# Mutating a nanobody against FAD synthase

The target is FAD synthase from Candidatus Magasanikbacteria, possibly a single domain of it. The site spans strands, loops and flanking helices, mixing charged and hydrophobic side chains.

Target sequence: MKKIMVFGTFDIFHYGHLQLLKQAKKLGDHLTVVIARDENVIKIKKIKPYHTEKERMEIMESLKMIDSAILGDKKDVYKVIKQEKPDVIALGYDQNVFVDKLENYLKKEKINSIIVRLKPYKEKRLKSRLIKISGNNIQN

Starting nanobody: QVQLQESGGGLVQPGGSLRLSCAASGTIGLYYTMGWYRQAPGKERELVASIYKNNKTRYAESVEGRFTISRDNVKNTLYLQMNSLKPEDTAMYYCRDRSYGSWGQGTQVTVSS

Modelled complex:
Amino acid sequence: MKKIMVFGTFDIFHYGHLQLLKQAKKLGDHLTVVIARDENVIKIKKIKPYHTEKERMEIMESLKMIDSAILGDKKDVYKVIKQEKPDVIALGYDQNVFVDKLENYLKKEKINSIIVRLKPYKEKRLKSRLIKISGNNIQN
Amino acid sequence: QVQLQESGGGLVQPGGSLRLSCAASGTIGLYYTMGWYRQAPGKERELVASIYKNNKTRYAESVEGRFTISRDNVKNTLYLQMNSLKPEDTAMYYCRDRSYGSWGQGTQVTVSS
């Protein structure tokens, strides 16, 4: 069984999120989604998510293609990788800083997970001003 | 919020069996990932068994074939059937709602001659 892990906020779920998750699911048999904690999103992005971490996690858990949705750790966002031991960590093209820190973490902890970068869904209406105007927290 | 309470621990001889229970207030249904963890003295807490929304299960190598995780959604209870117990299974056992991150208080399992 090949285990795939993705990380994200997944606030105000939209078709772009779905396409990213479909790409991730194709990489293996078991897809785990790790939901960013509210306090960490606020600290990094300076914006409160529209949905709470619990709401975002429950929304993800309800999707058929997602085998498990879990809340990330508040202090060590990569701790879940050690706990779940995924074979593949799939990340969006806009998560460069997250990827850089992840590579250092994997080397330090001697974890053999493979990092795969996913392509964005480029439908312009999902990146339009209407989406930005209607929601402060829309992201991968 | 899910509140969790374990029971069923105790002292057992090597080769014996125990069944741990974890009573939950709230929903354990097919939408949530649940797990059993254990912590031996001086060691880090480790994942022993998981159950996912489609009732798929996963086990640590050290317990595979001996332990069985299950749940009863009518009783809102998670179980761990532990067979062929060994001294190295001695630990405090915790149930966890892995989706929300909630922990139970733990129940002690001691395997000793």

Numbering is sequential along each chain, not by an antibody scheme. Mutated residues belong to the nanobody, and the partners they touch belong to the target. Every structure, gain, loss and tie here is computed rather than measured. Each mutant is compared with the template, the best design so far.

## Y32Q + S99T

Tyr32 in CDR1 grazes the target's Met57, Glu58 and Glu61. Ser99 in CDR3 rests on Met57 and hydrogen-bonds to the backbone of Ala69 and Leu71. Is the interaction likely to be reinforced?

No, likely undermined. No reliable pose emerges, so contacts cannot assign blame.

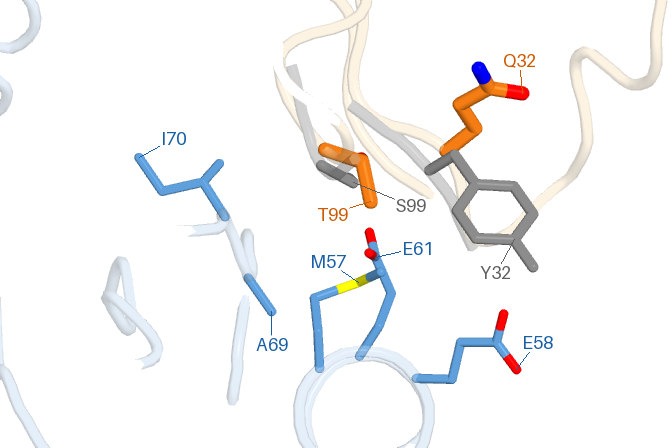
S99T and Y32Q near the target's Met57, Glu61 and Ala69, with old side chains gray, new ones orange and target residues blue. Only one of the repeated predictions is pictured each time, with dashes for its possible hydrogen bonds; only those that persist from model to model count as bonds in the text.

## Y32F + Y52F + Y100F

Three tyrosines lose their hydroxyls: Tyr32, CDR2's Tyr52, which lies against His30 and Ser68, and CDR3's Tyr100, which contacts Lys54 and Met57 and hydrogen-bonds to the target's Glu58. Is this bad news for binding?

Yes, predicted binding suffers. The nanobody's placement becomes uncertain; perhaps a hydroxyl matters.

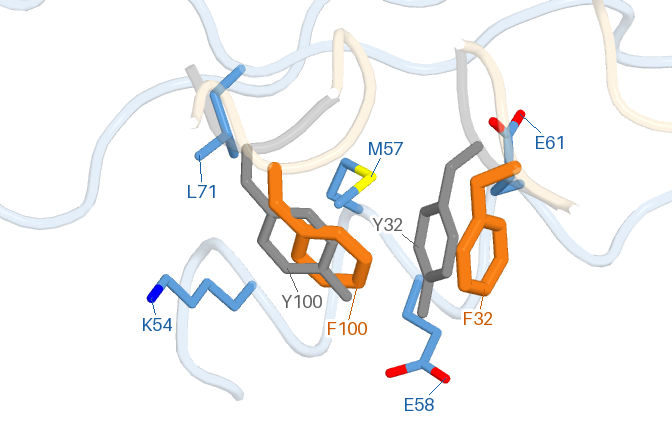
Y100F and Y32F near the target's Lys54, Met57 and Glu58.

## S99P

Ser99 pairs its backbone with that of Leu71. Is proline likely to harm binding?

Yes, likely harmful. The model finds no convincing arrangement. Proline lacks both an amide hydrogen and a hydroxyl, plausibly costing serine's hydrogen bonds.

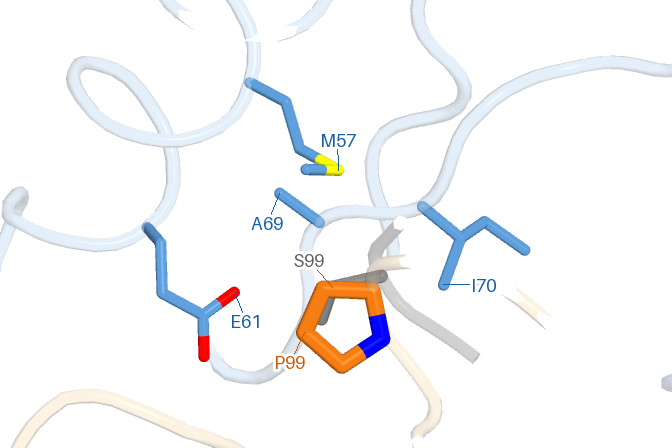
S99P near the target's Met57 and Ala69.

## Y31W + S99Y + Y100F

Tyr31 in CDR1 brushes Glu61, while Ser99 and Tyr100 share Met57. Are these aromatics likely to reinforce the interaction?

No, they likely weaken it. Docking is unresolved, though a ring at 99 may crowd the target's strand.

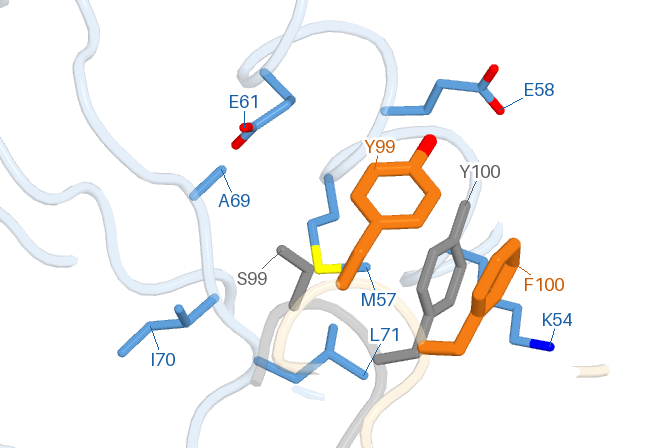
S99Y and Y100F near the target's Met57, Ala69 and Leu71.

## Y31N + Y52T + R58T

Tyr31 skims Glu61, Tyr52 covers His30 and Ser68, and CDR2's Arg58 leans on Met1. Do smaller side chains spell trouble?

Yes, binding is predicted to fall. With no dependable structure, lost packing is only a guess.

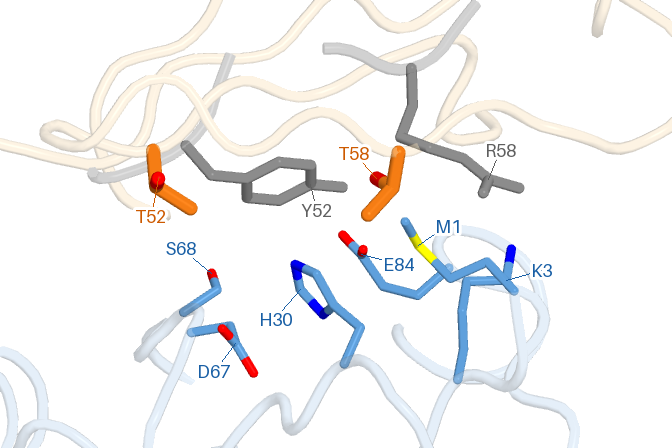
Y52T and R58T near the target's Met1, His30 and Ser68.

## Y52S + Y100M

Tyr52 meets His30 and Ser68; Tyr100 meets Lys54, Met57 and the target's Glu58. Is replacing both rings likely to hurt binding?

Yes, it likely hurts. The complex is modelled without confidence, and either ring could be missed.

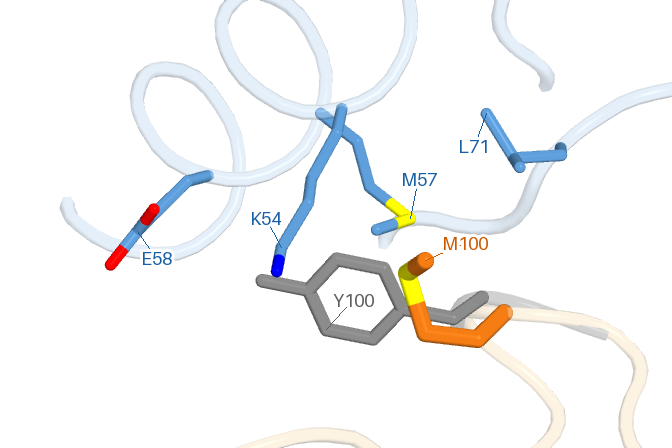
Y100M near the target's Lys54, Met57 and Glu58.

## R58E + R96S

Arg58 touches Met1, and CDR3's Arg96 just reaches Gln83. Is the interaction likely to be reinforced?

Yes, predicted binding rises sharply, and this becomes the template. The nanobody's new Glu58 forms a salt bridge with Lys3, while Ser96 has no lasting contact. Placing a negative charge where a positive one sat near lysine probably helps, though the mutations arrive together.

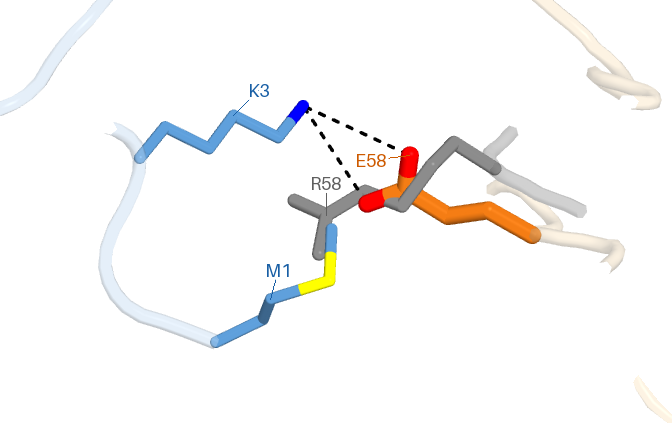
R58E near the target's Met1 and Lys3.

## Y52Q + E58Y

Tyr52 packs against His30 and Ser68, and the nanobody's Glu58 pairs with Lys3. Is changing both bad news?

Yes, predicted binding suffers badly. No trustworthy pose remains. Tyrosine cannot form the salt bridge, and glutamine offers no ring.

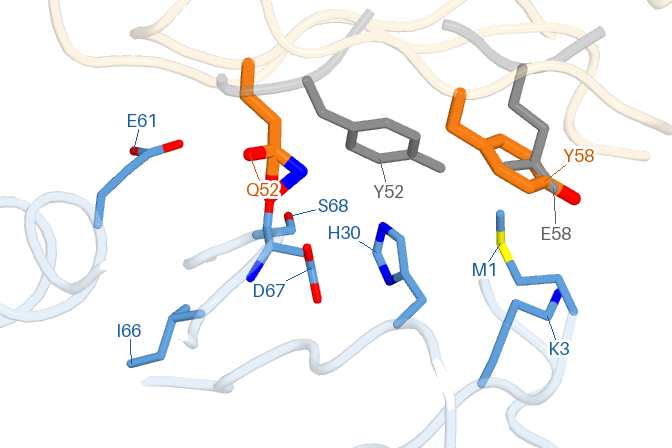
Y52Q and E58Y near the target's Lys3, His30 and Ser68.

## G29S + G101Q

Neither Gly29 in CDR1 nor Gly101 in CDR3 holds a steady contact. Are side chains here likely to be harmful?

No, likely beneficial, and both are kept. Ser29 stays unengaged, but Gln101 hydrogen-bonds to Gln83 and the Leu71 backbone. Its long polar side chain is the probable contributor, though neither mutation is tested alone.

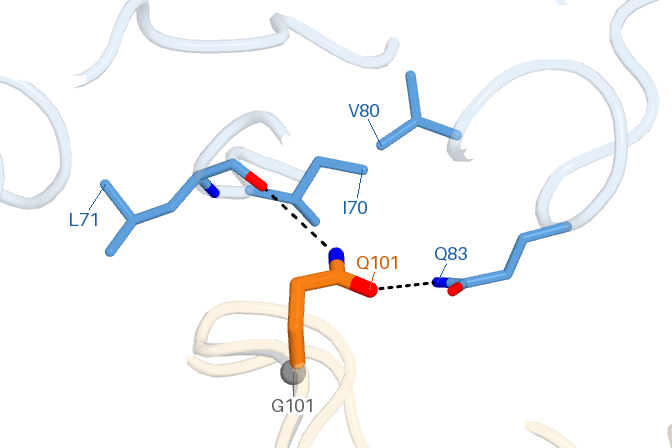
G101Q near the target's Leu71 and Gln83.

## Y52I

Tyr52 sits on His30 and Ser68. Is isoleucine likely to strengthen the interaction?

No, it likely undermines it severely. The model cannot settle on a pose. A branched hydrocarbon seems a poor substitute for a flat, polar-tipped ring.

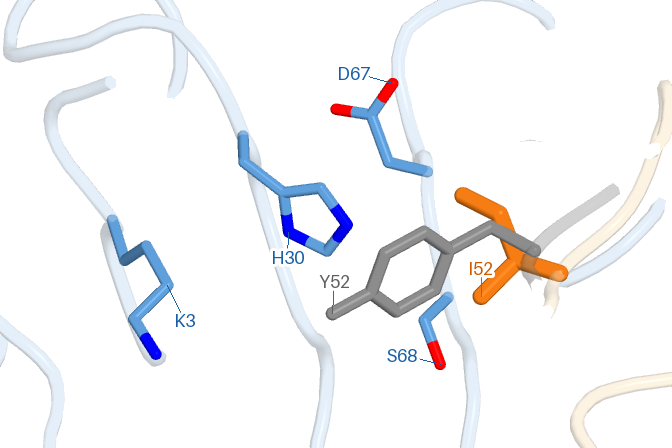
Y52I near the target's His30 and Ser68.

## S99G + Y100V

Ser99 touches Met57, Ala69 and Leu71; Tyr100 now spans Lys54, Met57 and Leu71. Is trimming them bad news?

Yes, modelled binding drops. Gly99 retains only the backbone bond to Leu71, and Val100 reaches only Leu71. The lost packing and Ala69 bond probably account for it.

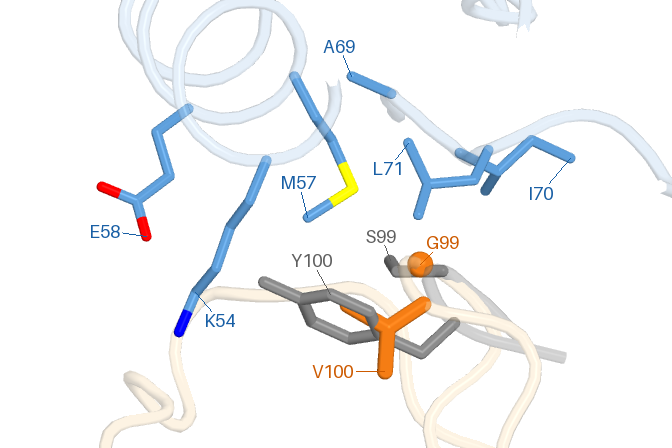
S99G and Y100V near the target's Met57, Ala69 and Leu71.

## S96R

Ser96 has no regular partner. Is restoring arginine likely to harm binding?

No, likely neutral, so the template stands. Arg96 lies against Gln83 and hydrogen-bonds to it, yet these contacts bring no evident gain. This suggests R58E drove the earlier jump.

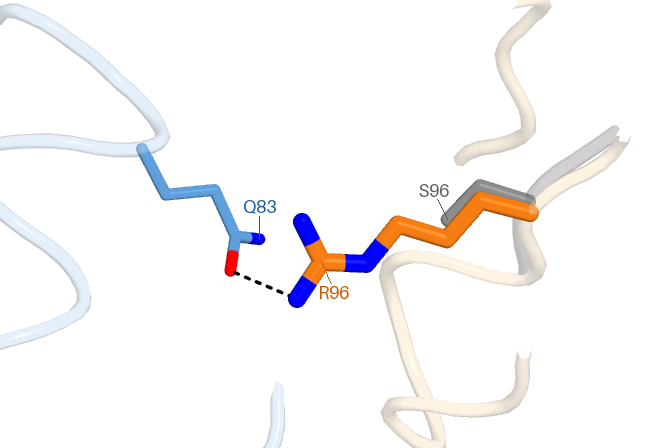
S96R near the target's Gln83.

## Y31N + N54R + S96R

Tyr31 now rests on Glu61, while CDR2's Asn54 and Ser96 lack stable contacts. Is the interaction likely to be reinforced?

Yes, likely reinforced, and all three carry forward. Asn31 only grazes Glu61, Arg54 finds no steady partner, and Arg96 hydrogen-bonds to Gln83. Since S96R alone was neutral, the contacts leave this gain unexplained.

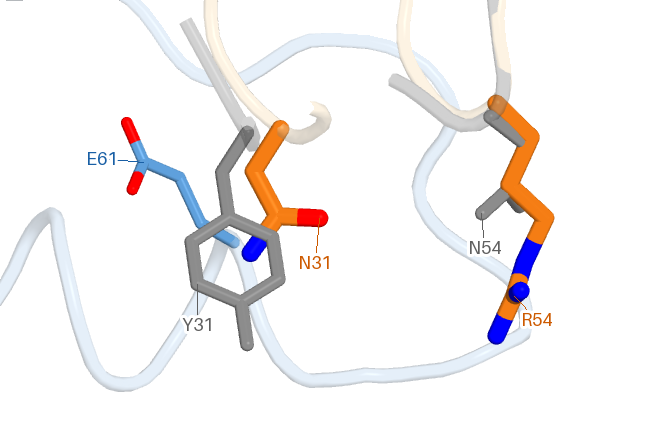
Y31N and N54R, with the target's Glu61.

## N31V + Y32I + S99F

Asn31 and Tyr32 brush Glu61, and Ser99 bonds to Ala69 and Leu71. Are hydrophobic replacements bad news?

Yes, predicted binding falls steeply. Val31 and Ile32 disengage, and Phe99 trades the hydrogen bonds for packing on the target's Met57, Glu58 and Glu61. The nanobody's Thr33 loses its Ser68 bond, and Tyr100 leaves Lys54 and Met57. Its Arg54 gains a bond to the Lys64 backbone, but its Lys56 approaches the like-charged Lys25. The bulky ring may be displacing the nanobody.

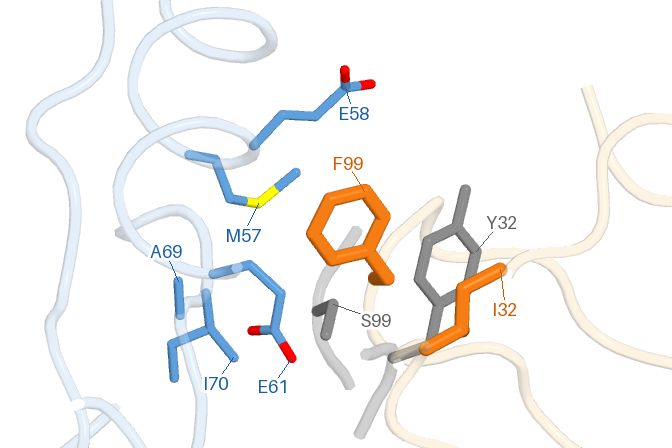
S99F and Y32I near the target's Met57, Glu61 and Ala69.

## Y52F

Tyr52 contacts His30 and Ser68. Is removing just its hydroxyl likely to be harmful?

Yes, likely harmful to binding. Phe52 keeps both contacts, but the nanobody's Lys56 loses a hydrogen bond to His30. The hydroxyl may help organize this polar patch.

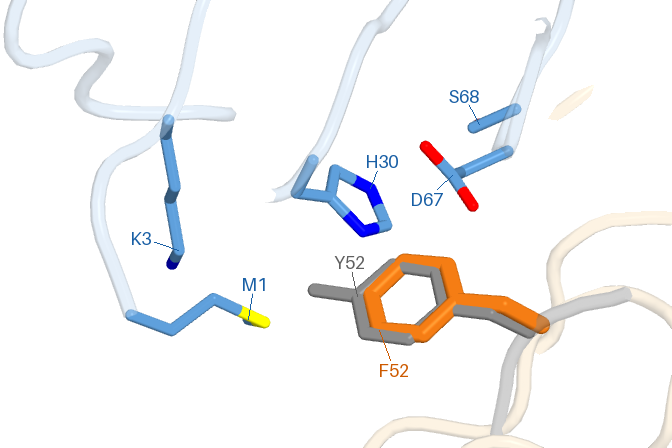
Y52F near the target's His30 and Ser68.

## Y32Q

Tyr32 makes only glancing contact with Glu61. Is glutamine likely to reinforce the interaction?

Yes, predicted binding improves, giving a new template. Gln32 touches Glu61 just as lightly, but the nanobody's Arg96 gains packing against Gln83 and its Gln101 regains a hydrogen bond there, suggesting an indirect effect. S99T now looks the likelier culprit in the first mutant, although the template differed.

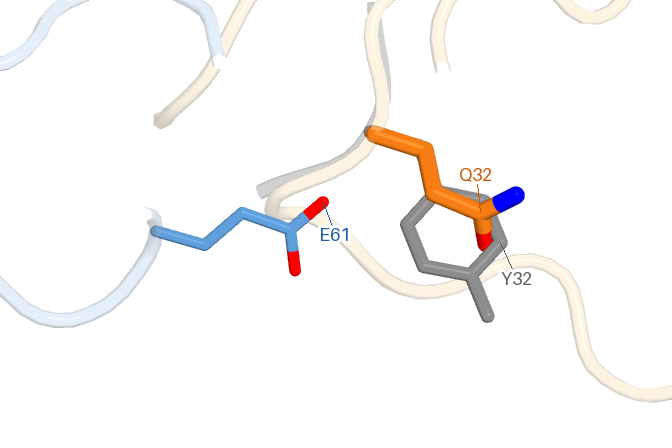
Y32Q near the target's Glu61.

## N31T + Y52H + S99L

Asn31 now packs against Glu61, Tyr52 against His30, and Ser99 bonds to Ala69 and Leu71. Is this combination bad news?

Yes, expected binding suffers greatly. No credible pose appears. The changes at 52 and 99 are suspects, given earlier mutants.

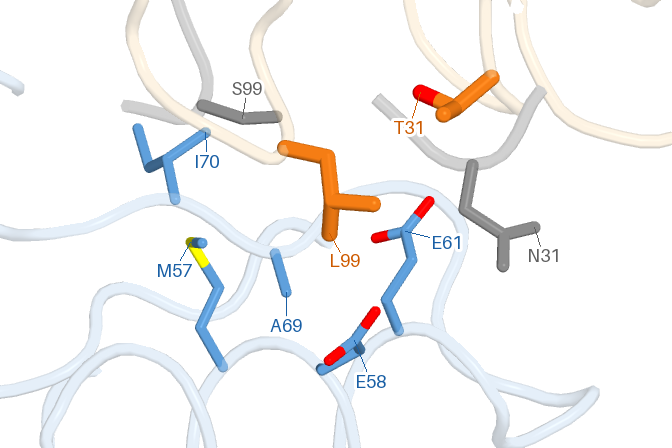
S99L and N31T near the target's Met57, Glu61 and Ala69.

## M34L + R98K

Met34 in CDR1 has no consistent target contact, and CDR3's Arg98 forms a salt bridge with Glu84. Are these conservative swaps likely to be harmful?

Yes, likely very harmful. Leu34 remains out of contact and Lys98 keeps the bridge, but the nanobody's Arg96 loses its Gln83 packing, Gln101 its Gln83 bond and Tyr100 its Leu71 contact. Its Lys56 gains a bridge to Asp67, and Ser99 picks up Met57 and Glu61, evidently without compensating. Either mutation might shift the loops.

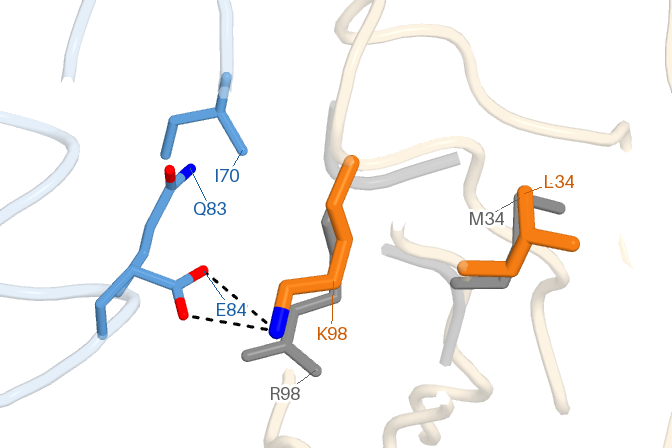
R98K and M34L near the target's Ile70, Gln83 and Glu84.

## The final design

The best design is the Y32Q template, carrying G29S + Y31N + Y32Q + N54R + R58E + G101Q. Its interface is confidently modelled, and its predicted binding far exceeds the starting nanobody's.

Final sequence: QVQLQESGGGLVQPGGSLRLSCAASGTISLNQTMGWYRQAPGKERELVASIYKRNKTEYAESVEGRFTISRDNVKNTLYLQMNSLKPEDTAMYYCRDRSYQSWGQGTQVTVSS

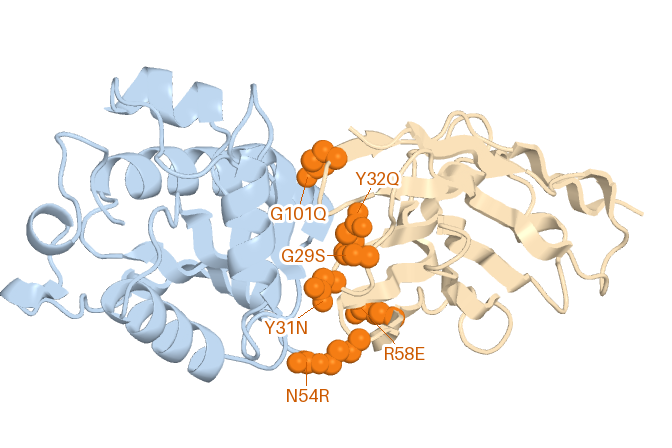
The final complex, with the target pale blue, the nanobody pale orange and side chains differing from the start as orange spheres.

## What this target wants

In CDR3, the predictions favor a small serine at 99, bonded to the target's backbone at Ala69 and Leu71. Around it, they favor Tyr100 on Met57 and Leu71, glutamine at 101 reaching Leu71 and Gln83, and Arg98 opposite Glu84. Position 96 accepts serine or arginine.

In CDR2, they favor an acid at 58 facing Lys3, and tyrosine, hydroxyl included, at 52 against His30. The nanobody's Lys56 also bonds to His30, its Lys53 to the backbone of Glu61, Leu63 and Ile66, and its Thr33 in CDR1 to Ser68, though none of these is mutated. Near Glu61, glutamine is preferred to tyrosine at 32.

The predictions discourage replacing Tyr52 or Ser99, shrinking Tyr100, and combining M34L with R98K, although several of these warnings rest on mutations made together.